# Side-chain replacements in a minibinder against an SH3b domain protein

The target was an SH3b domain-containing protein from unclassified Desulfobacterales, and the sequence used may be just one domain of it. The site spanned several strands and loops carrying aromatic, aliphatic and charged side chains.

Target sequence: MKKYLLTILVLLLAASALAGPQRLAVKVSAANVRSGPGDQYETIWQVGMYHPLQITEKKVEWLHFIDSDKDEGWIHQSLVANIPSVVTISENCKIRSGPGPRQTVAFTAEKGVPFKVLEKKKDWIHVEHVDGDKGWIHQSLVW

Starting 64-residue minibinder: MPSYDVSWLAYLTLEELEELYREVKAGSDADLSPRQRRALLRQISNRIFMARHRERREEERQQQ

This is the structural model for those sequences.
């Protein structure tokens, strides 16, 4: 009896300790970011497909978030999904044909380009742009 | 016109997009808040990415 109670408590605590800040991605081409949780609040900017959001609060159907630039706002939950995503945080980011620093550079991206994450291999992330282009980027170049 | 409406970016060439990126990054447009400026830069960056890779794909297709 006591062993199972301790095991259940440890699992619940471990789950809480492993539940870090939730990240979601924008799933539409242009999503309104509002000054507050509701349609009555003005749109203050927009975010596009795969833009990654760190969710900080939920009020009914509205999510508060912080992004890679520390920009904040409210977004309707229907405009986001649990899609692993990253955004470039450096200028002239090299995106390669394979995972490794000697792999051929296929593309470059300026700061602020969002991508869906397909897989990870060590320090390299396989990414897909909304235009369908794929490549590998070093994890230090994205948020 | 709302600062977040970027539909007009679709009509710019790669060279025009790259010049716009430099201008927005360097300038202090009185009509843009810092947040709005960052959002615009992200939109331009995304268009630059698409334009650079579209041109590369066309060149590769024509060489085959």
């Amino acid at each position: 009896m006591k062993k199972y109670l301790l095991t259940i408590l440890v699992l619940l605590l471990a789950a809480s300790a492993l539940a870090g800040p939730q990240r979601l991605a924008v799933k539409v081409s242009a999503a309104n970011v509002r000054s507050g949780p509701g349609d009555q609040y003005e749109t203050i900017w927009q975010v596009g497909m795969y833009h990654p959001l760190q969710i900080t609060e939920k009020k009914v159907e509205w999510l508060h978030f912080i992004d890679s630039d520390k920009d904040e706002g409210w977004i309707h939950q229907s405009l986001v999904a649990n899609i692993p995503s990253v955004v470039t945080i450096s200028e002239n980011c090299k995106i390669r044909s394979g995972p490794g620093p000697r792999q051929t550079v296929a593309f470059t991206a300026e700061k602020g380009v969002p991508f869906k994450v397909l897989e990870k291999k060590k320090d390299w992330i396989h990414v897909e742009h909304v235009d369908g282009d794929k490549g590998w980027i070093h994890q230090s170049l994205v948020w | 016109m709302p600062s977040y409406d970027v539909s007009w970016l679709a009509y710019l060439t790669l060279e025009e997009l790259e010049e716009l990126y430099r201008e927005v990054k360097a300038g202090s447009d009185a009509d843009l808040s810092p947040r709005q400026r960052r959002a615009l830069l992200r939109q331009i960056s995304n268009r630059i990415f698409m334009a650079r890779h579209r041109e590369r794909r066309e060149e590769e297709r024509q060489q085959q």

All structures and binding effects came from computer modelling, and none was measured. Each round altered the binder and was compared with the parent sequence, meaning the best design up to that point.

## Round 1: R35E and R38E

Both arginines sat in the binder's third helix. R35 lay against target W45 and D71, while R38 touched target D69 and formed a salt bridge with D71. The predicted effect of making both glutamate was strongly negative, and the pair was dropped. No reliable bound arrangement emerged, probably because the new carboxylates faced an already acidic patch.

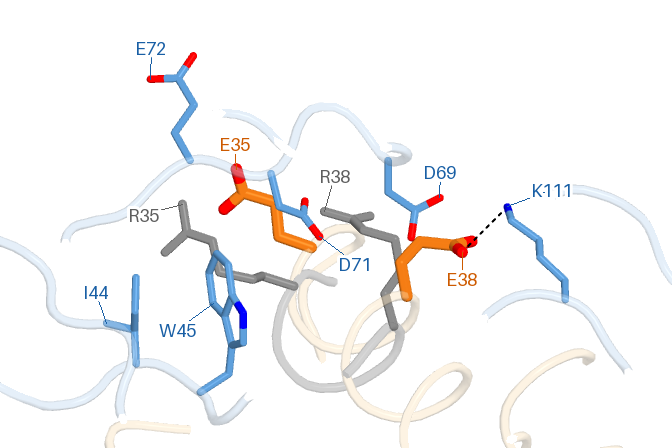
R35E and R38E near target W45, D69 and D71, with old side chains in gray, new ones in orange and target residues in blue. The close-ups each come from a single predicted structure, whose polar contacts are dashed; some don't hold up in repeat predictions, and the text doesn't count them.

## Round 2: R35E and F49W

R35E, at the contact with target W45 and D71, was now paired with F49W. Farther along helix 3, F49 had nestled among target F107, A109, V113, F115, H129 and D133. Together they were predicted to weaken binding and were not kept.

E35 retained its neighbours but put negative charge beside D71. The tryptophan reached target I95 and T108 and hydrogen-bonded to H129 and D131. Charge repulsion, the larger ring or both could have been responsible.

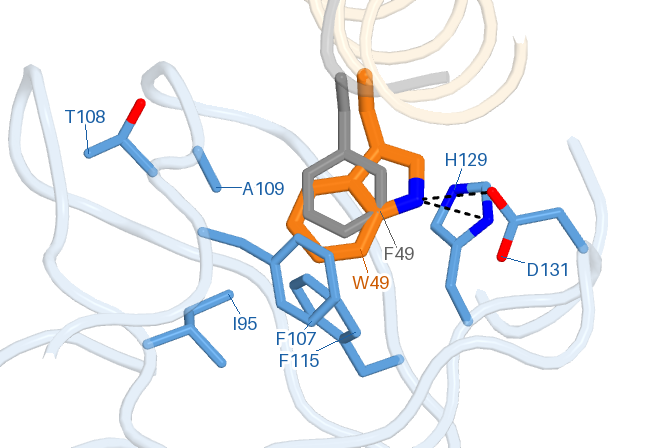
F49W among target I95, F107, A109, H129 and D131.

## Round 3: R42Y

R42, in helix 3, formed salt bridges with target D67, D69 and D71 and rested against H51 and G112. Tyrosine had a negative predicted effect, so arginine stayed. Y42 hydrogen-bonded to D69 and touched target K111 and G112, but a neutral ring presumably could not replace a cation amid clustered aspartates.

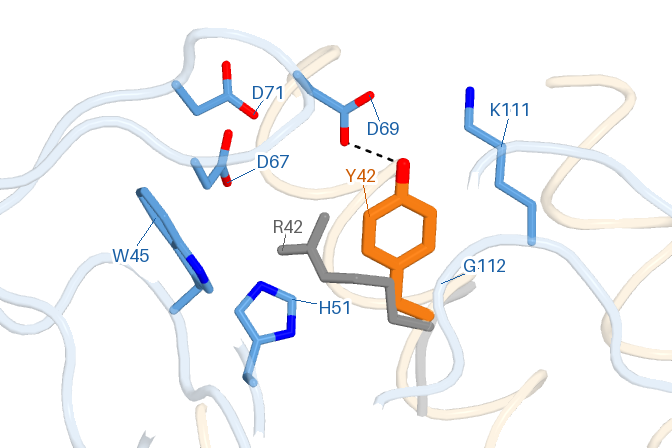
R42Y beside target D67, D69 and D71.

## Round 4: F49Y and M50Q

F49 occupied the largely hydrophobic pocket around target A109 and V113, and its neighbour M50 lay on target H129 and D131. This pair was predicted to weaken binding and was set aside.

Y49 reached target I95 but lost F107 and D133, while Q50 kept the methionine's partners. The added hydroxyl may have suited the pocket poorly, though the replacements were not separated.

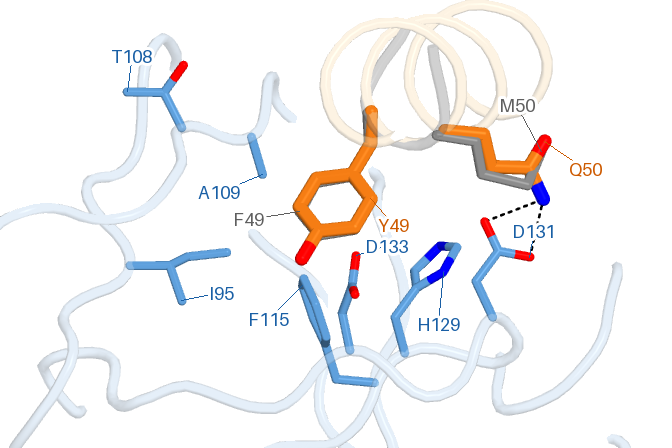
F49Y and M50Q with target I95, A109, H129 and D131.

## Round 5: S45D

The binder's S45, in helix 3, hydrogen-bonded to the backbone of target K111. Aspartate was predicted to weaken binding sharply and was discarded. The model could not place this binder with confidence. A larger, charged group may have been hard to accommodate so near the target backbone and E110.

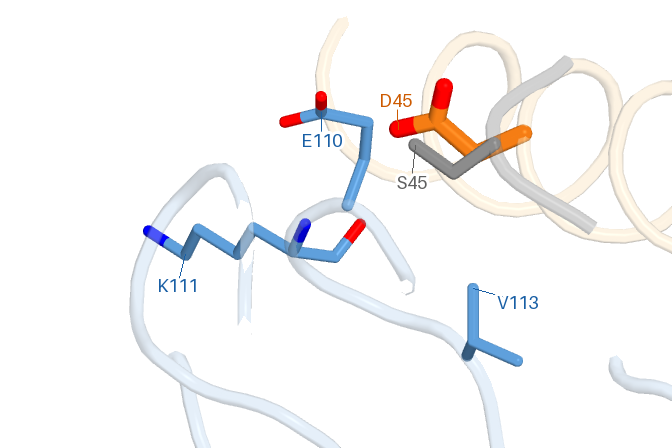
S45D next to target E110, K111 and V113.

## Round 6: H53R

H53, late in helix 3, touched target F107 and D133. With arginine, the predicted effect was positive, and this design became the parent sequence. R53 kept both contacts and added a salt bridge to D133. Its longer, dependably charged side chain was likely a better partner for the carboxylate.

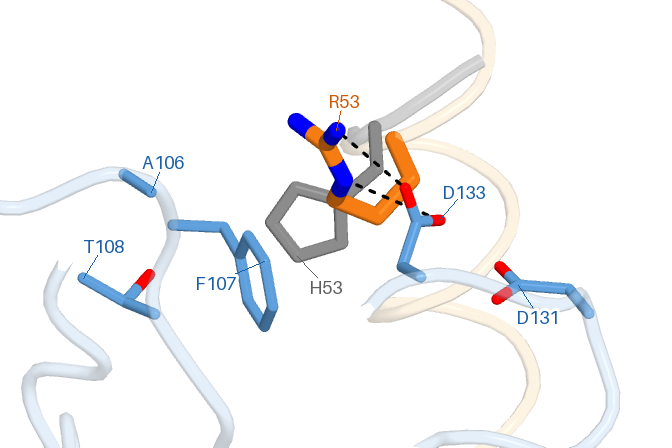
H53R alongside target F107, D131 and D133.

## Round 7: R52I

In the parent sequence, R52 of helix 3 made a salt bridge with target E110. Isoleucine left predicted binding essentially unchanged and was not adopted. I52 found no lasting partner, and the hydrogen bond from binder Y21 to target E91 also disappeared. Neither interaction seemed essential.

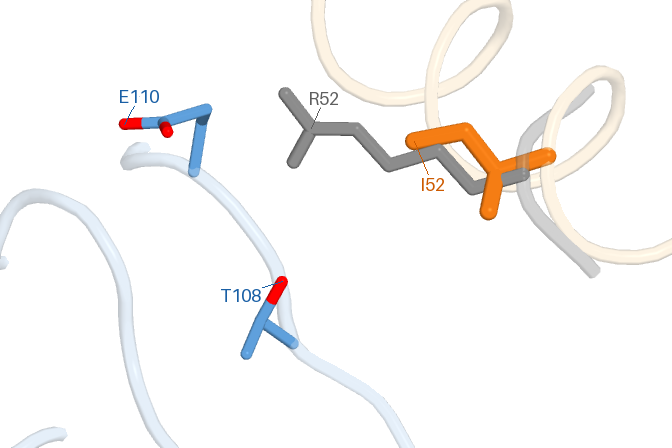
R52I near target T108 and E110.

## Round 8: M50P and R57W

M50 rested on target H129, and R57, farther along helix 3, formed a salt bridge with target D133. The predicted effect was negative by a wide margin, and neither replacement was retained.

P50 touched H129 and D131, W57 had no stable contact, and binder F49 lost target V113. Proline lacks the amide hydrogen that a helix uses, so distortion was a plausible cause, but the lost salt bridge could also have contributed.

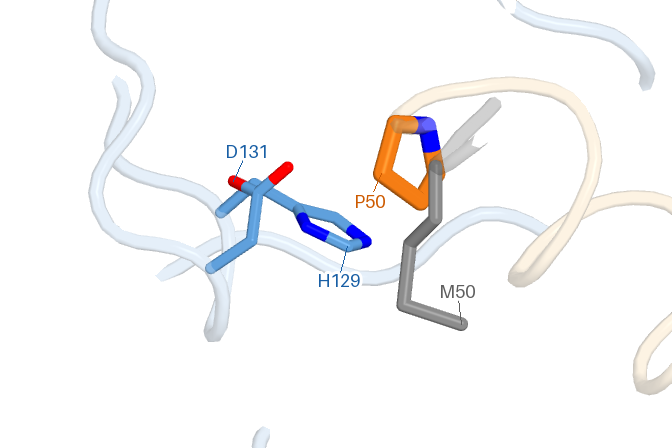
M50P facing target H129 and D131.

## Round 9: S45A

Alanine replaced the serine that hydrogen-bonded to the backbone of target K111. The predicted effect was neutral, and the parent sequence stood. A45 only grazed target E110, K111 and V113. Taken with S45D, this suggested that being small and uncharged mattered more here than the hydrogen bond.

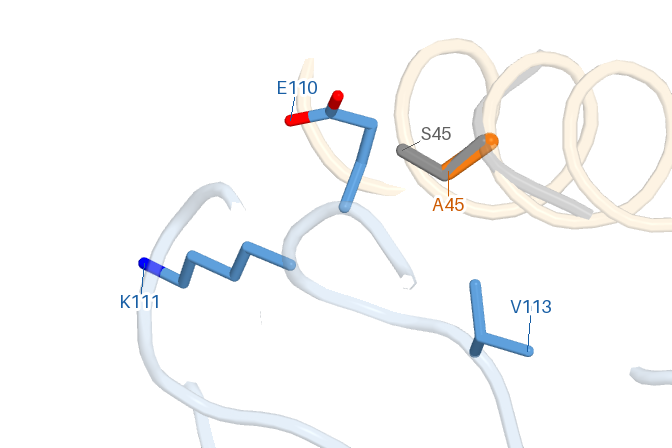
S45A beside target E110, K111 and V113.

## Round 10: A39V and F49V

A39, in helix 3, only brushed target W45, while F49 sat in the pocket lined by target F107, A109, V113, F115 and H129. The two valines were predicted to strengthen binding and joined H53R in the parent sequence.

V39 packed against W45, and V49 held F107, A109, V113 and H129 while giving up F115 and D133. Binder R53 shifted from F107 to target D131, hydrogen-bonding to its backbone, and R57 lost its bridge to D133. Better coverage of W45 or easier seating of the helix could explain the gain, but neither valine was tested alone.

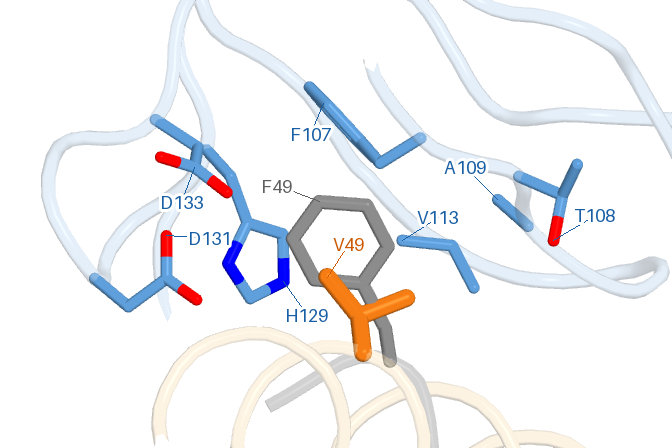
F49V among target F107, A109, V113 and H129.

## Round 11: V49Q

V49 contacted target F107, A109, V113 and H129. Glutamine was predicted to weaken binding, so valine remained. Q49 reached the same residues, which pointed to chemistry as the problem: burying a polar amide in a mostly nonpolar pocket was probably costly.

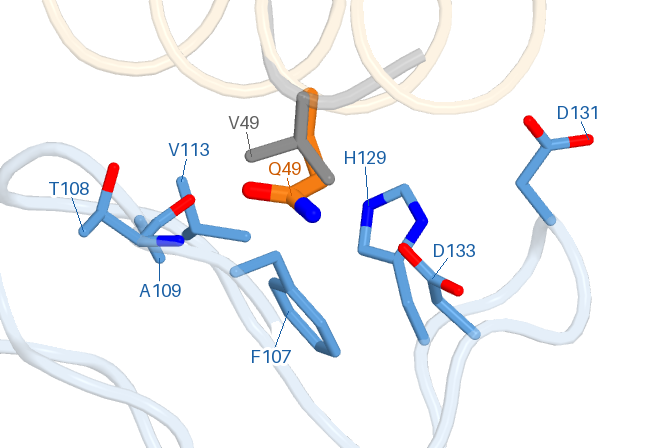
V49Q with target F107, A109, V113 and H129.

## Round 12: S3V

S3, in the binder's N-terminal loop, had no persistent contact with the target. Valine made no appreciable difference to predicted binding and was not carried forward. It too stayed clear of the interface.

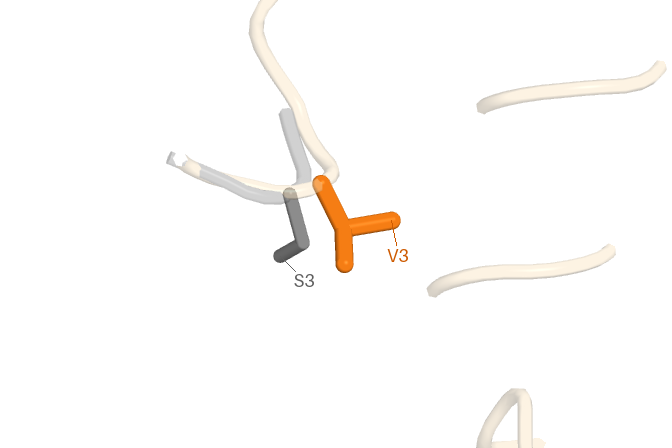
S3V, with no target residue close enough to be drawn.

## Round 13: M50A

M50 lay across target H129 and D131. Predicted binding held level with alanine, and the parent sequence kept methionine. A50 retained only D131, so the long side chain apparently added little. This also suggested that round 8 involved more than the loss of methionine.

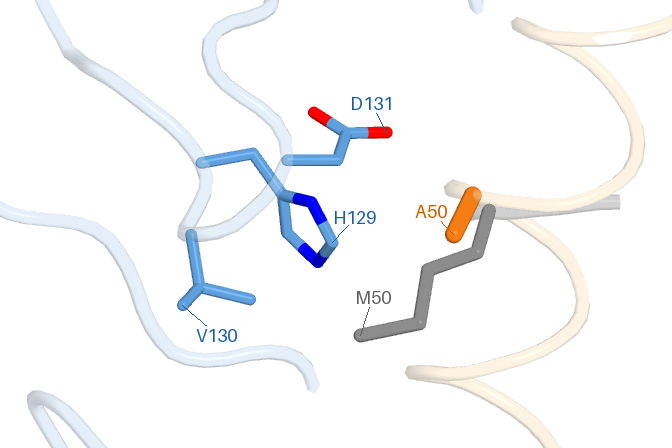
M50A near target H129, V130 and D131.

## Round 14: Y4T and S45A

Y4, in the N-terminal loop, packed against target T43, W45 and Q46, and binder S45 bonded to the backbone of target K111. The combined predicted effect was negligible, and the pair was not taken up.

T4 barely reached Q46, and A45 again made only glancing contacts. Since S45A alone had been neutral, the tyrosine's packing appeared dispensable too.

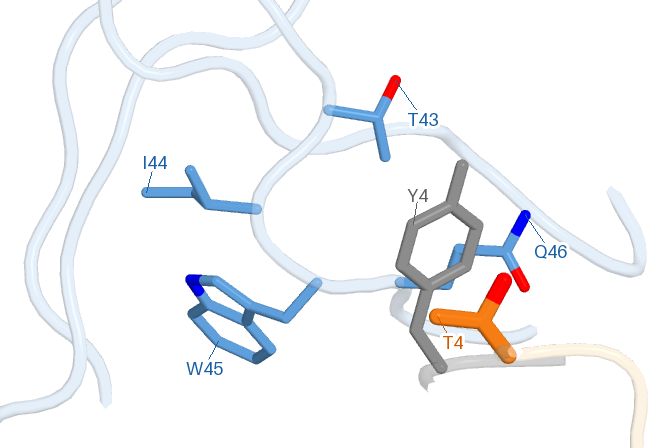
Y4T beside target T43, W45 and Q46.

## Round 15: V49I

Isoleucine added a single carbon to V49, which sat against target F107, A109, V113 and H129. The predicted effect was negative, and the replacement was rejected. I49 lost F107 while keeping the rest. The pocket had accommodated phenylalanine earlier, so shape seemed a likelier explanation than a simple size limit.

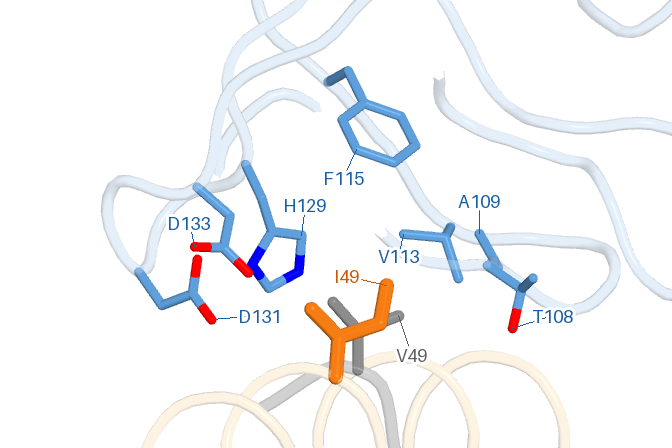
V49I with target A109, V113, F115 and H129.

## Round 16: D5N

D5, another N-terminal loop residue, had no regular partner on the target. With asparagine, predicted binding was much as before, and the parent sequence stayed. N5 did not engage the target either, so charge here seemed unimportant.

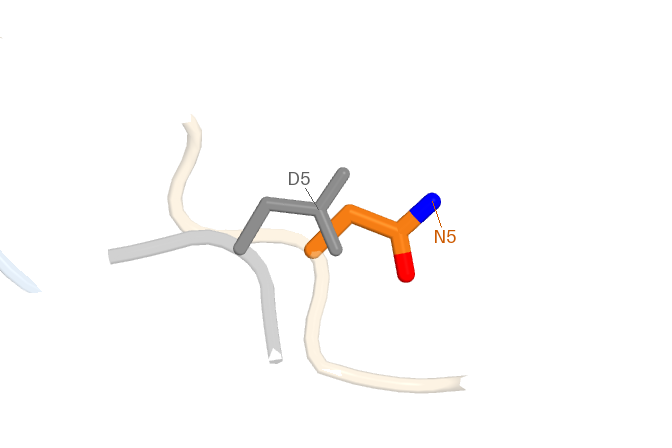
D5N, with no target residue near enough to show.

## Round 17: Y21E and R52Y

Y21, in helix 2, hydrogen-bonded to target E91 and packed against E91 and E110. R52 now hydrogen-bonded to target T108. Replacing both was predicted to weaken binding, and the pair was abandoned.

E21 brought negative charge close to E110, and Y52 made no lasting contact. Losing the arginine had been tolerated in round 7, which made the glutamate the likelier cause, though it was not isolated.

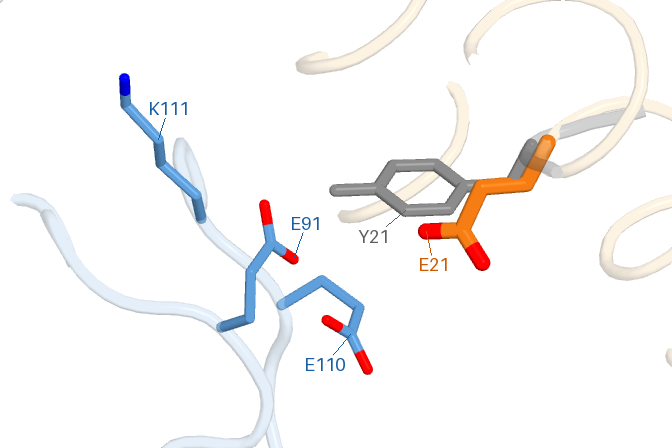
Y21E near target E91, E110 and K111.

## Round 18: Y4T and R35P

Y4 lay on target T43, W45 and Q46, and R35 on target I44, W45 and D71. The predicted effect was negative, leaving the parent sequence in place.

T4 only skimmed T43 and Q46, and P35 lost steady contact altogether. Y4T had been tolerated in round 14, so R35P was the main suspect, through lost arginine contacts or a disturbed helix.

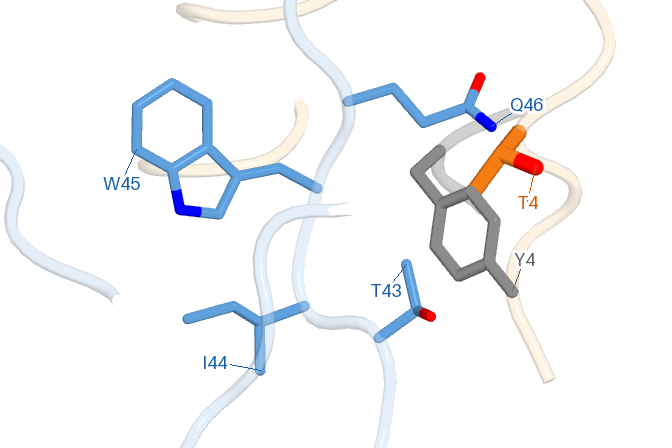
Y4T with target T43, I44, W45 and Q46.

## The best design and what the target wants

The best design carried A39V, F49V and H53R. It was predicted to bind more strongly than the starting sequence, and its interface was modelled with confidence.

Final sequence: MPSYDVSWLAYLTLEELEELYREVKAGSDADLSPRQRRVLLRQISNRIVMARRRERREEERQQQ

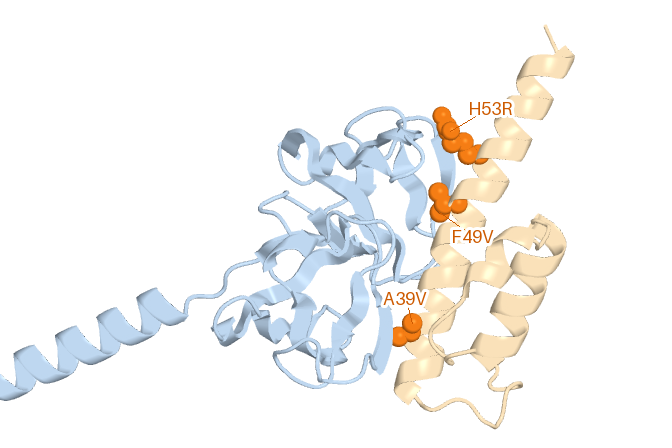
The whole final complex, with the target in pale blue, the binder in pale orange and side chains that differ from the start as orange spheres.

The predictions favored a binder built around helix 3, with positive charge facing the target's acidic patches. The clearest cases were R42 against target D67, D69 and D71, and R53 against target D133. R35 and R38 also appeared worth keeping, although they were only changed in combinations.

Between those patches, the predictions favored compact nonpolar side chains. Valine at binder position 49 outperformed glutamine and isoleucine in the pocket of target F107, A109, V113 and H129, and it arrived together with V39 on target W45. Binder position 45 suited a small, uncharged residue, either serine or alanine. Positions 3, 4, 5, 50 and 52 tolerated some replacements without predicted gain.

Designs fared worse in the predictions when they had acidic residues at binder positions 21, 35, 38 or 45, tryptophan or tyrosine at 49, or proline in helix 3. Of these, only S45D was tested alone, so the others are provisional things to avoid.